# Reading a minibinder interface on a Streptomyces response regulator

The binder covers a mixed surface of a Streptomyces response regulator: a helix with exposed acidic side chains, the neighbouring strands, and loops rich in proline and glycine. The binder is an 89-residue helical miniprotein. Every structure and outcome here is a computer prediction, untested at the bench.

Target sequence: MTAPLVPPAVPGGPLRVLICDDNTMLRTALGDVIEAQPDLVLAGSAADAAEAIRLATVERPHVVVLDVRFPGGGPYTAEQILRAVPGARVLAFSAYGDQGPRSEMAAVGVAGYLVKGITNAQLLAEVRALGAQAFRAT

Starting design: MSREREEAKREARETLEDVRRELPPDALRYLGLDRAIPRLREVVDAGDFKRAAALARARLEFVRSFPEYRNHPVVQRFRRVFERQRRLQ

Predicted complex (target, then binder):
């Protein structure tokens, strides 16, 4: 019996990832990284809170990668997404490593916090770990 | 340019429409094709055949784990069309 070279996605298909960041170059680059992974699909990308909440509601992503400085408020966006899609997991993705933004995001229920500047491999590992938790408590 | 590139775009668009039409919506979502098809259409329309082939390859690698879809005629057509496009540089 041979293990697959790339792990197959969970029984619900590939992990669906929403990217929320107002930086167009970063949003595009992250989308390309996600779309290159057989076990992941880019469910959408959003530049502001209203767009992010709408897309999350329609697309029901497993993981939302969310910029803390996101227009409309990162914590607000995360809170609204989790209220609309409780099974989703939010990964804060921030230029800030300090205690304040981390605590604020944790308080609204984000599942992870990464500081920008990490490798794509580190980001993908966390996306996969959180995605494995999404929609599980049903 | 050319005539070859425009013919490749037309063939890719037609194939994407065939996949969307010939697979049920639940299967499209299950395979990630519900999101990949609009993205492939954008990339093909932009003439970025290298990116289109890469995105198609990622989808085909996922679909390979499901023999009932891997062997579906429209999926085999999709594979053929987008593998050919890798050579259009």
């Amino acid at each position: 019996m041979t293990a697959p070279l790339v792990p197959p996605a969970v029984p619900g298909g590939p992990l669906r990832v929403l990217i929320c960041d107002d930086n167009t170059m970063l949003r595009t680059a992250l989308g390309d990284v996600i779309e290159a992974q057989p076990d992941l699909v880019l469910a959408g990308s959003a530049a502001d809170a209203a767009e992010a909440i709408r897309l999350a509601t329609v697309e029901r992503p497993h993981v939302v990668v969310l910029d803390v400085r996101f227009p409309g408020g990162g914590p607000y966006t995360a809170e609204q997404i989790l209220r609309a899609v409780p099974g989703a997991r939010v990964l804060a993705f921030s230029a800030y490593g300090d205690q304040g933004p981390r605590s604020e995001m944790a308080a609204v229920g984000v599942a992870g916090y990464l500081v920008k500047g990490i490798t794509n491999a580190q980001l993908l590992a966390e996306v996969r770990a959180l995605g494995a938790q999404a929609f599980r408590a049903t | 340019m050319s005539r070859e590139r425009e013919e490749a775009k037309r063939e890719a668009r037609e194939t994407l429409e065939d996949v969307r039409r010939e697979l049920p919506p639940d299967a499209l979502r299950y395979l990630g094709l519900d999101r990949a098809i609009p993205r492939l259409r954008e990339v093909v329309d932009a003439g970025d055949f290298k990116r289109a082939a890469a995105l198609a390859r990622a989808r085909l690698e996922f679909v390979r784990s499901f023999p009932e879809y891997r062997n579906h005629p429209v999926v085999q057509r999709f594979r053929r069309v987008f593998e050919r496009q890798r050579r259009l540089q």

Each trial mutates the binder in the current lead, the best design so far, and is judged against that lead.

## Trial 1

Problem: Binder Arg35, in helix 3, rests on target Ala43 and hydrogen-bonds to its backbone. What does p.Arg35Leu do?

Solution: Predicted affinity increases, and the variant becomes the current lead. Leu35 packs against target Arg16, Val41, Ala43 and Glu59. Nonpolar packing on the strand surface probably outweighs losing both that hydrogen bond and one from binder Arg29 to the target Glu59 backbone.

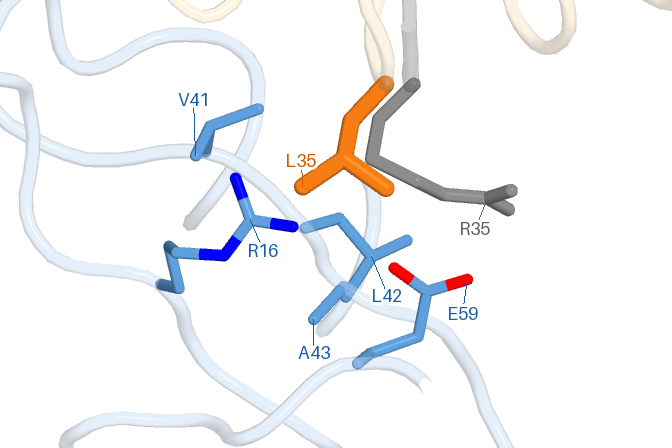
The p.Arg35Leu site, with the old side chain gray, the new one orange, and target Arg16, Val41, Ala43 and Glu59 blue. Throughout, dashed lines are the polar contacts of just the one model drawn; the text goes by what most predictions agree on, which may be fewer bonds.

## Trial 2

Problem: Binder Glu61, in helix 4, lies against target Pro38. How does the similarly sized but uncharged p.Glu61Gln fare?

Solution: It comes out behind in the prediction. Gln61 still touches Pro38, while binder Tyr30 loses a contact with target Pro7. The charge may matter, though the contacts do not show how.

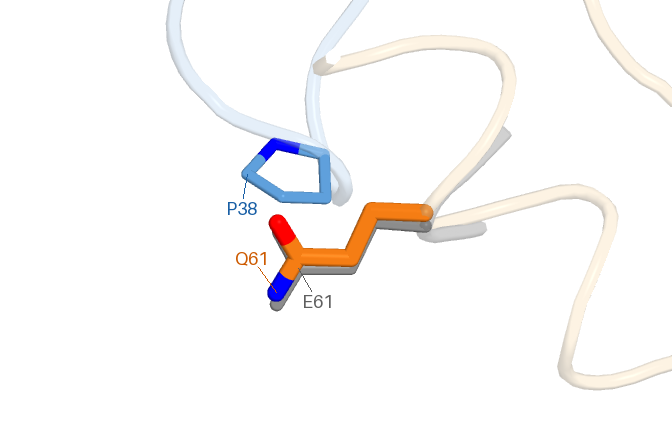
The p.Glu61Gln site beside target Pro38.

## Trial 3

Problem: Binder Arg59, in helix 4, hydrogen-bonds to the backbone of target Gln37, Pro38 and Leu40; loop residue Phe66 has no steady contact. What follows from p.Arg59Ile with p.Phe66Tyr?

Solution: The pair is predicted to destabilize the complex greatly, leaving no reliable binding arrangement. Isoleucine's side chain cannot donate hydrogen bonds, a plausible cause, although neither mutation is tested alone.

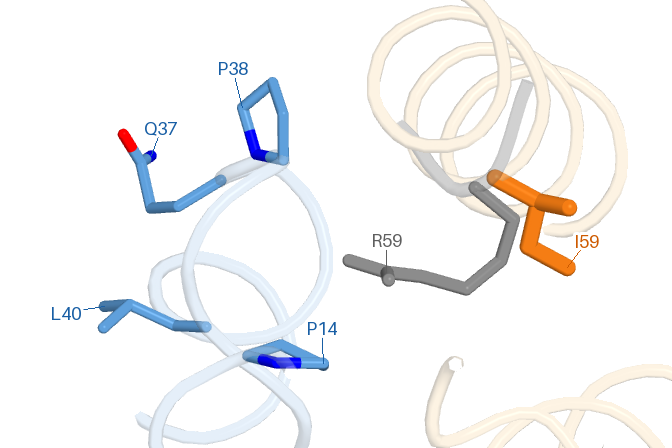
The p.Arg59Ile site, overlaid on the lead's pose, with target Gln37, Pro38 and Leu40.

## Trial 4

Problem: In binder helix 2, Arg29 sits near the like-charged target Arg16, and Tyr30 touches target Pro7 and Gly12. How do p.Arg29Ile and p.Tyr30Phe fare together?

Solution: The predicted effect is strongly negative, and the binder's placement becomes uncertain. Any relief of charge repulsion may be outweighed by losing the tyrosine hydroxyl or exposing a nonpolar side chain.

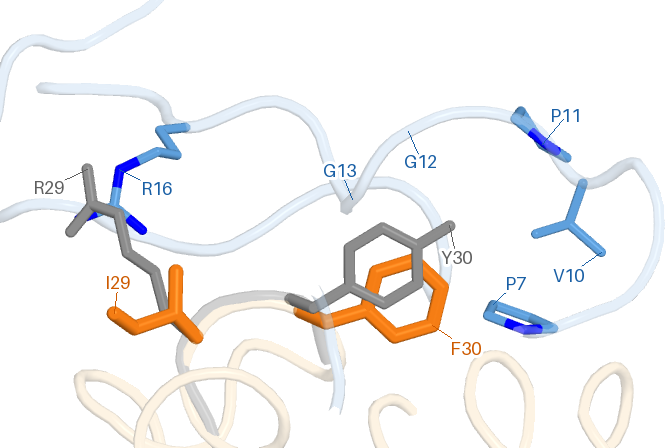
The p.Arg29Ile and p.Tyr30Phe sites, overlaid on the lead's pose, with target Pro7, Gly12 and Arg16.

## Trial 5

Problem: Binder Phe62, in helix 4, covers target Gly13, Pro14 and Pro38, and loop residue Glu68 touches target Leu5. What happens with p.Phe62Ser and p.Glu68Trp?

Solution: Predicted affinity decreases sharply, with no dependable docking. Serine is probably too small and polar to replace the ring, but the tryptophan may contribute too.

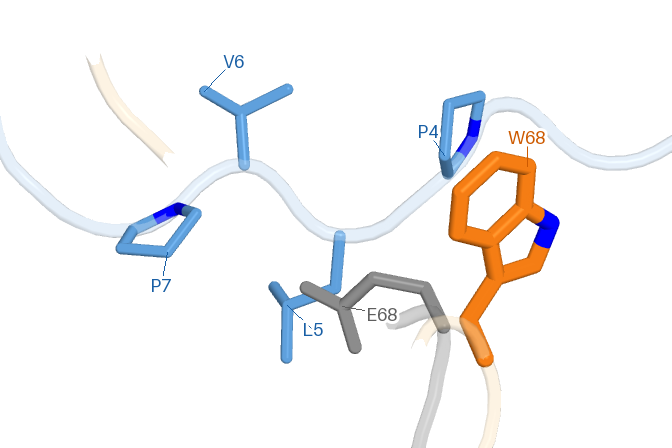
The p.Glu68Trp site near target Pro4, Leu5, Val6 and Pro7.

## Trial 6

Problem: Binder Ala36, in helix 3, makes no lasting target contact. What is the effect of p.Ala36Leu?

Solution: It is predicted to impair binding severely, and no clear pose emerges. The contacts offer no explanation; leucine might crowd the binder's own helices.

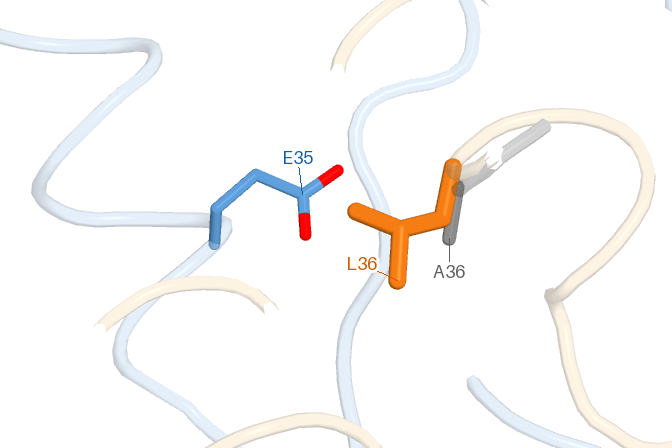
The binder's p.Ala36Leu site near target Glu35.

## Trial 7

Problem: Binder Arg29 neighbours target Arg16, and Leu55, in helix 4, packs against target Glu35. What do p.Arg29Lys and p.Leu55Glu do?

Solution: The variant falls far behind in the prediction and cannot be placed reliably. Lysine preserves the charge, whereas Glu55 would put one acid against another, making it the likelier, though unproven, cause.

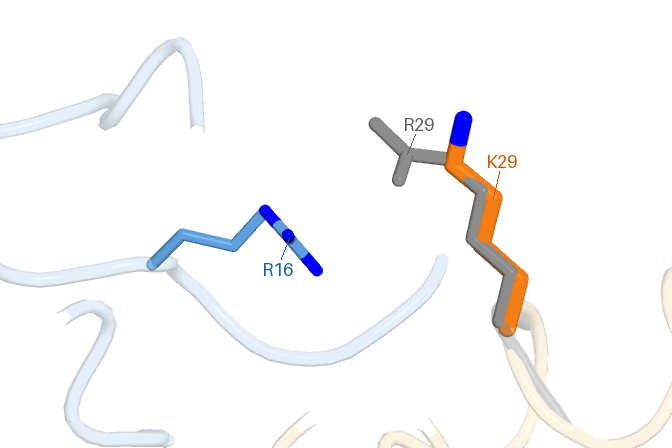
The p.Arg29Lys site, overlaid on the lead's pose, with target Arg16.

## Trial 8

Problem: Binder Pro24, in a loop, has no consistent target partner. How does p.Pro24Phe turn out?

Solution: The complex is predicted to be strongly destabilized, its geometry uncertain. Contacts do not account for this, but proline's rigidity may shape the turn into helix 2.

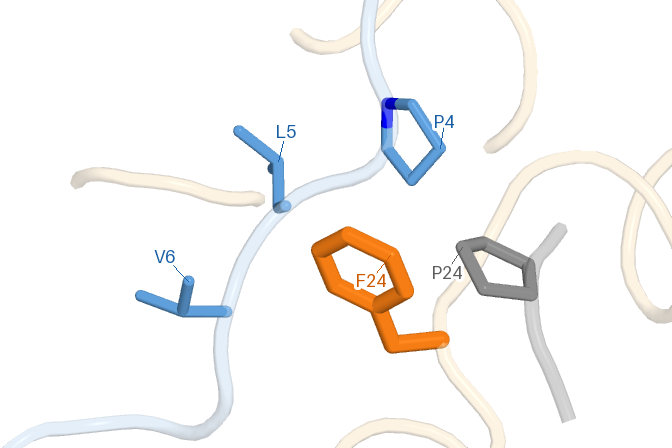
The p.Pro24Phe site near target Pro4, Leu5 and Val6.

## Trial 9

Problem: Binder Leu35 contacts target Arg16, Val41, Ala43 and Glu59, while Ala58, in helix 4, meets target Ala36. What comes of p.Leu35Arg with p.Ala58Asp?

Solution: Predicted affinity decreases steeply, with no convincing pose. The starting design docks with Arg35 and differs from this variant only at position 58, which suggests that aspartate suits the nonpolar contact poorly.

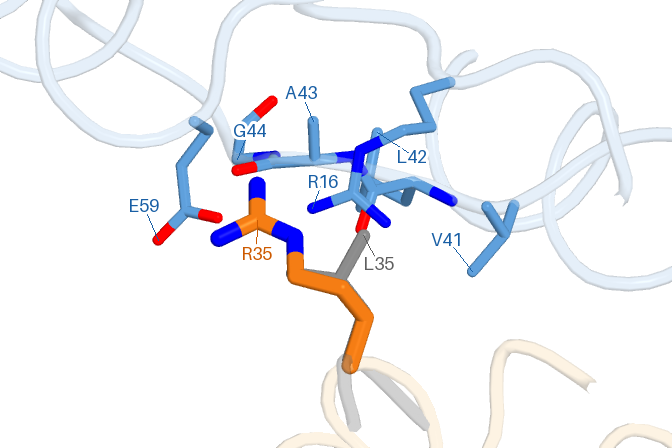
The p.Leu35Arg site, overlaid on the lead's pose, with target Arg16, Val41, Ala43 and Glu59.

## Trial 10

Problem: Binder Tyr30 touches target Pro7 and Gly12, and Glu61 touches target Pro38. Where do p.Tyr30Trp and p.Glu61Ser leave the design?

Solution: It ends up far behind in the prediction. Trp30 meets target Pro7 and Gly13, and Ser61 stays on Pro38. The shifted ring, the lost charge, or both could be responsible.

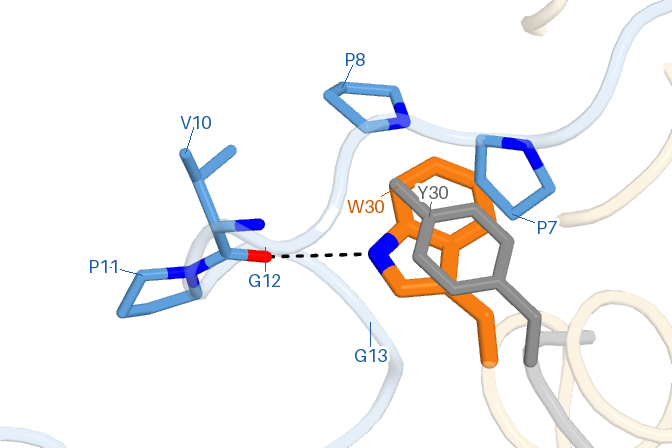
The p.Tyr30Trp site with target Pro7, Gly12 and Gly13.

## Trial 11

Problem: Binder Ala27, in helix 2, has no steady contact; Arg39, in helix 3, forms a salt bridge with target Glu35. What do p.Ala27Gly and p.Arg39Ala bring?

Solution: Together they are predicted to impair binding greatly, leaving the docking unresolved. Alanine cannot form the salt bridge, and glycine may loosen the helix; their shares are unknown.

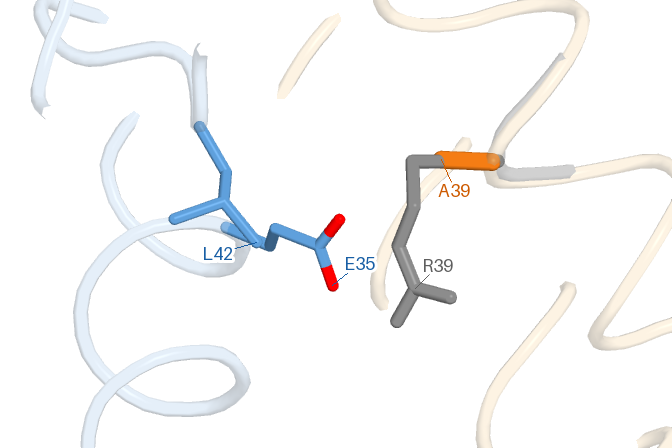
The p.Arg39Ala site, overlaid on the lead's pose, with target Glu35 and Leu42.

## Trial 12

Problem: Binder Tyr30 rests on target Pro7 and Gly12, and Leu55 on target Glu35. How does p.Tyr30Trp fare alongside p.Leu55Ala?

Solution: The predicted effect is negative. Trp30 now lies on target Val10 and Pro11, and Ala55 only grazes Glu35. Thinner packing at position 55 or an ill-fitting tryptophan could explain it.

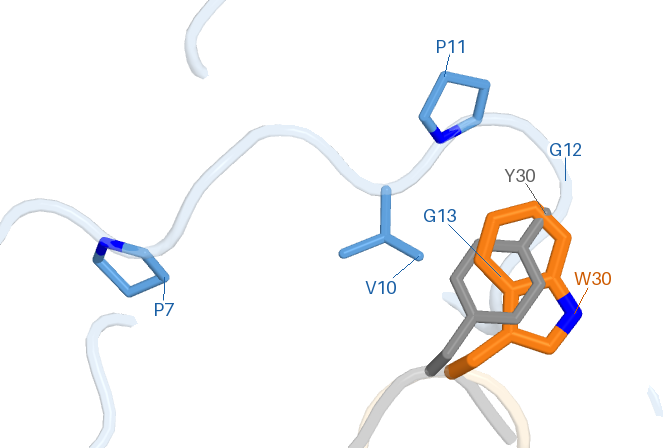
The p.Tyr30Trp site with target Pro7, Val10, Pro11 and Gly12.

## Trial 13

Problem: In binder helix 4, Arg51 makes a salt bridge with target Asp32, and Ala58 meets target Ala36. What results from p.Arg51Ile and p.Ala58Ile?

Solution: The pair is predicted to destabilize the complex severely, and no trustworthy pose remains. One mutation removes a charge pair and the other adds bulk at a close contact, so either may be at fault.

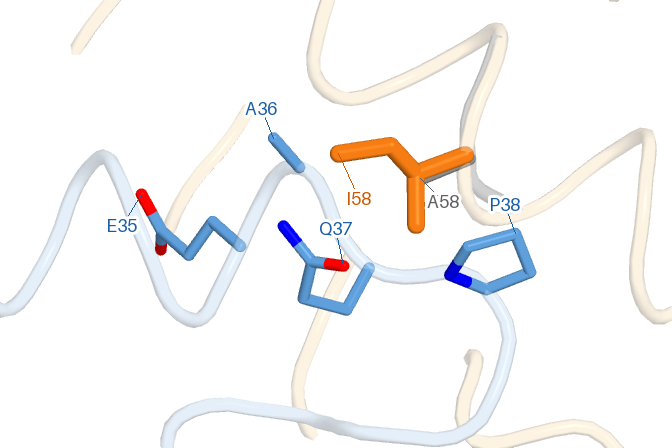
The p.Ala58Ile site, overlaid on the lead's pose, with target Glu35, Ala36, Gln37 and Pro38.

## Trial 14

Problem: Binder Glu61 packs against target Pro38, and aromatic rings often stack on proline. What does p.Glu61Tyr do?

Solution: Predicted affinity decreases greatly, although Tyr61 keeps the contact. Glutamine, serine and tyrosine all touch Pro38 and all lack the negative charge, hinting that glutamate supplies something beyond packing.

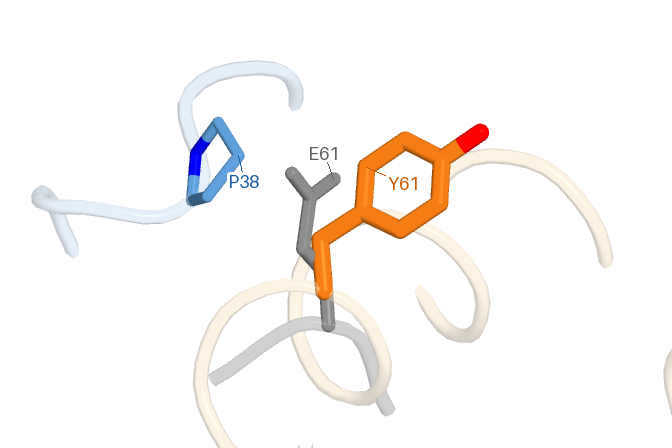
The p.Glu61Tyr site beside target Pro38.

## Trial 15

Problem: Binder Gly32, in a loop, just brushes target Pro14 and Val41. How does p.Gly32Tyr compare?

Solution: It comes out far behind in the prediction, without a settled position on the target. The ring may not fit, or the turn may need glycine's backbone freedom.

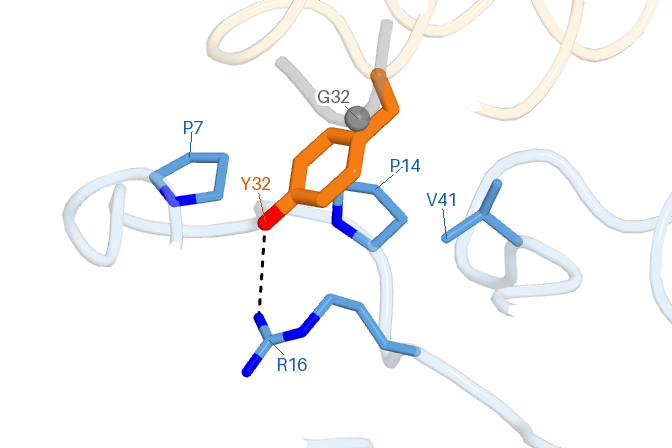
The p.Gly32Tyr site with target Pro14, Arg16 and Val41.

## Trial 16

Problem: Binder Leu31, in helix 2, lightly touches target Pro14. What is the outcome of p.Leu31Asp?

Solution: The predicted effect is strongly negative, with no reliable docking. So light a contact hardly explains this; leucine may support the binder's core, where a charge would be costly.

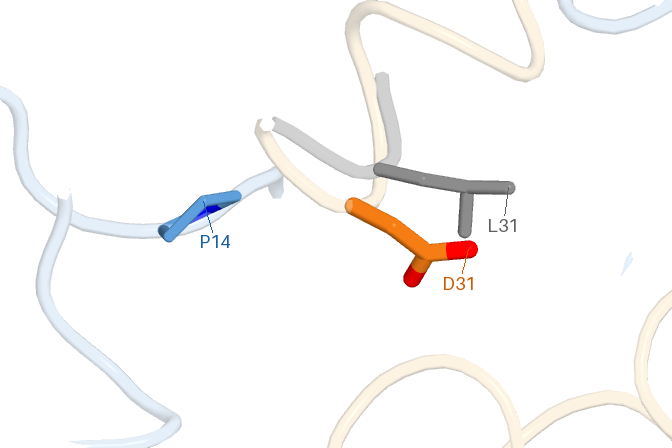
The p.Leu31Asp site, overlaid on the lead's pose, with target Pro14.

## Trial 17

Problem: Binder Arg51 pairs with target Asp32, and Leu55 leans on target Glu35. What happens under p.Arg51Thr and p.Leu55Arg?

Solution: The combination is predicted to impair binding. Thr51 makes no steady contact, while Arg55 takes over the Asp32 salt bridge and packs on Glu35. Binder Arg39 loses its bridge to Glu35, so the rearrangement seems to cost more than it restores.

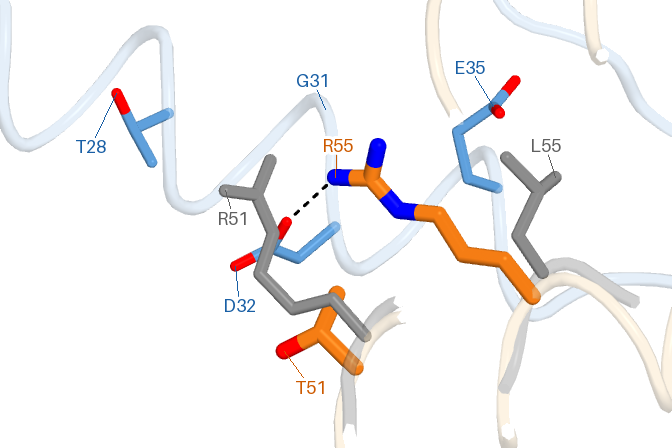
The p.Arg51Thr and p.Leu55Arg sites with target Asp32 and Glu35.

## Trial 18

Problem: Neither binder Leu60, in helix 4, nor loop residue Phe66 steadily touches the target. What do p.Leu60Ala and p.Phe66Lys do?

Solution: The pair is predicted to improve binding and becomes the current lead. Lys66 hydrogen-bonds to the backbone of target Gly12, Ala60 stays clear of the target, and binder Tyr30 lets go of target Pro7. The new bond may help, but neither mutation is isolated.

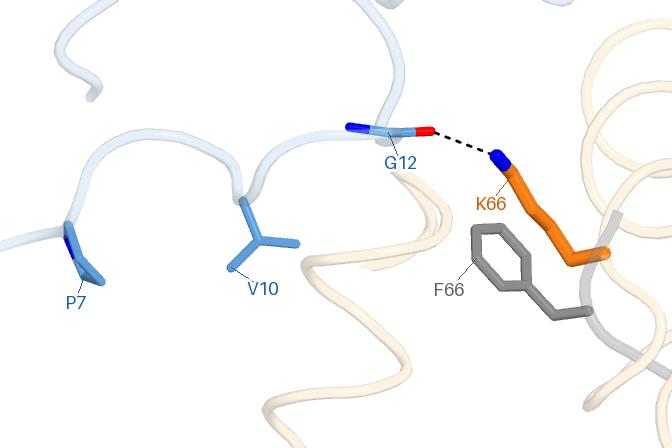
The p.Phe66Lys site with target Pro7, Val10 and Gly12.

## Trial 19

Problem: Binder Phe62 spans target Gly13, Pro14 and Pro38. How does the likewise nonpolar p.Phe62Ile fare?

Solution: Predicted affinity decreases sharply. Ile62 reaches only Pro38, suggesting that a broad, flat ring is needed to bridge both target loops.

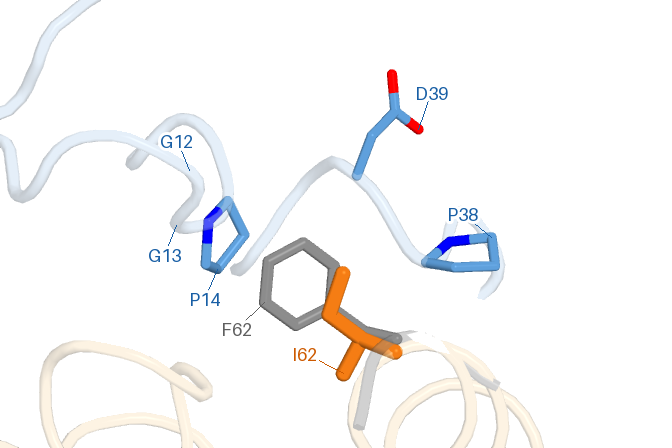
The p.Phe62Ile site with target Gly13, Pro14 and Pro38.

## What this target wants

The best design is the lead from trial 18, carrying p.Arg35Leu, p.Leu60Ala and p.Phe66Lys. It comes out far ahead of the starting design in the prediction, with a confidently modelled interface.

Final design: MSREREEAKREARETLEDVRRELPPDALRYLGLDLAIPRLREVVDAGDFKRAAALARARAEFVRSKPEYRNHPVVQRFRRVFERQRRLQ

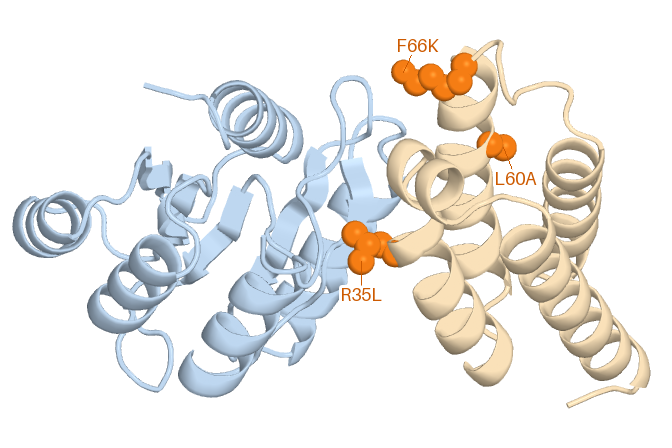
The final complex, with the target pale blue, the binder pale orange, and side chains that differ from the start as orange spheres.

The predictions favor nonpolar packing by binder Leu35 on target Arg16, Val41 and Ala43, and an aromatic Phe62 across target Gly13, Pro14 and Pro38. They also favor keeping binder Glu61 beside that last proline.

Other preferences are less certain, resting on paired mutations or the modelled contacts. Along the target's acidic helix, the predictions favor binder Arg39 and Arg51 opposite Glu35 and Asp32, with Leu55 and a small Ala58 packing alongside. Binder Asp34, never mutated, pairs with target Arg16. Exposed target backbone takes hydrogen bonds from binder Arg59 and Lys66, while binder Tyr30 covers target Val10 and Gly12.

The predictions argue against placing acids at binder positions 55 and 58, adding bulk at Gly32 or Ala36, and replacing Pro24 or Leu31 merely because they make little contact with the target.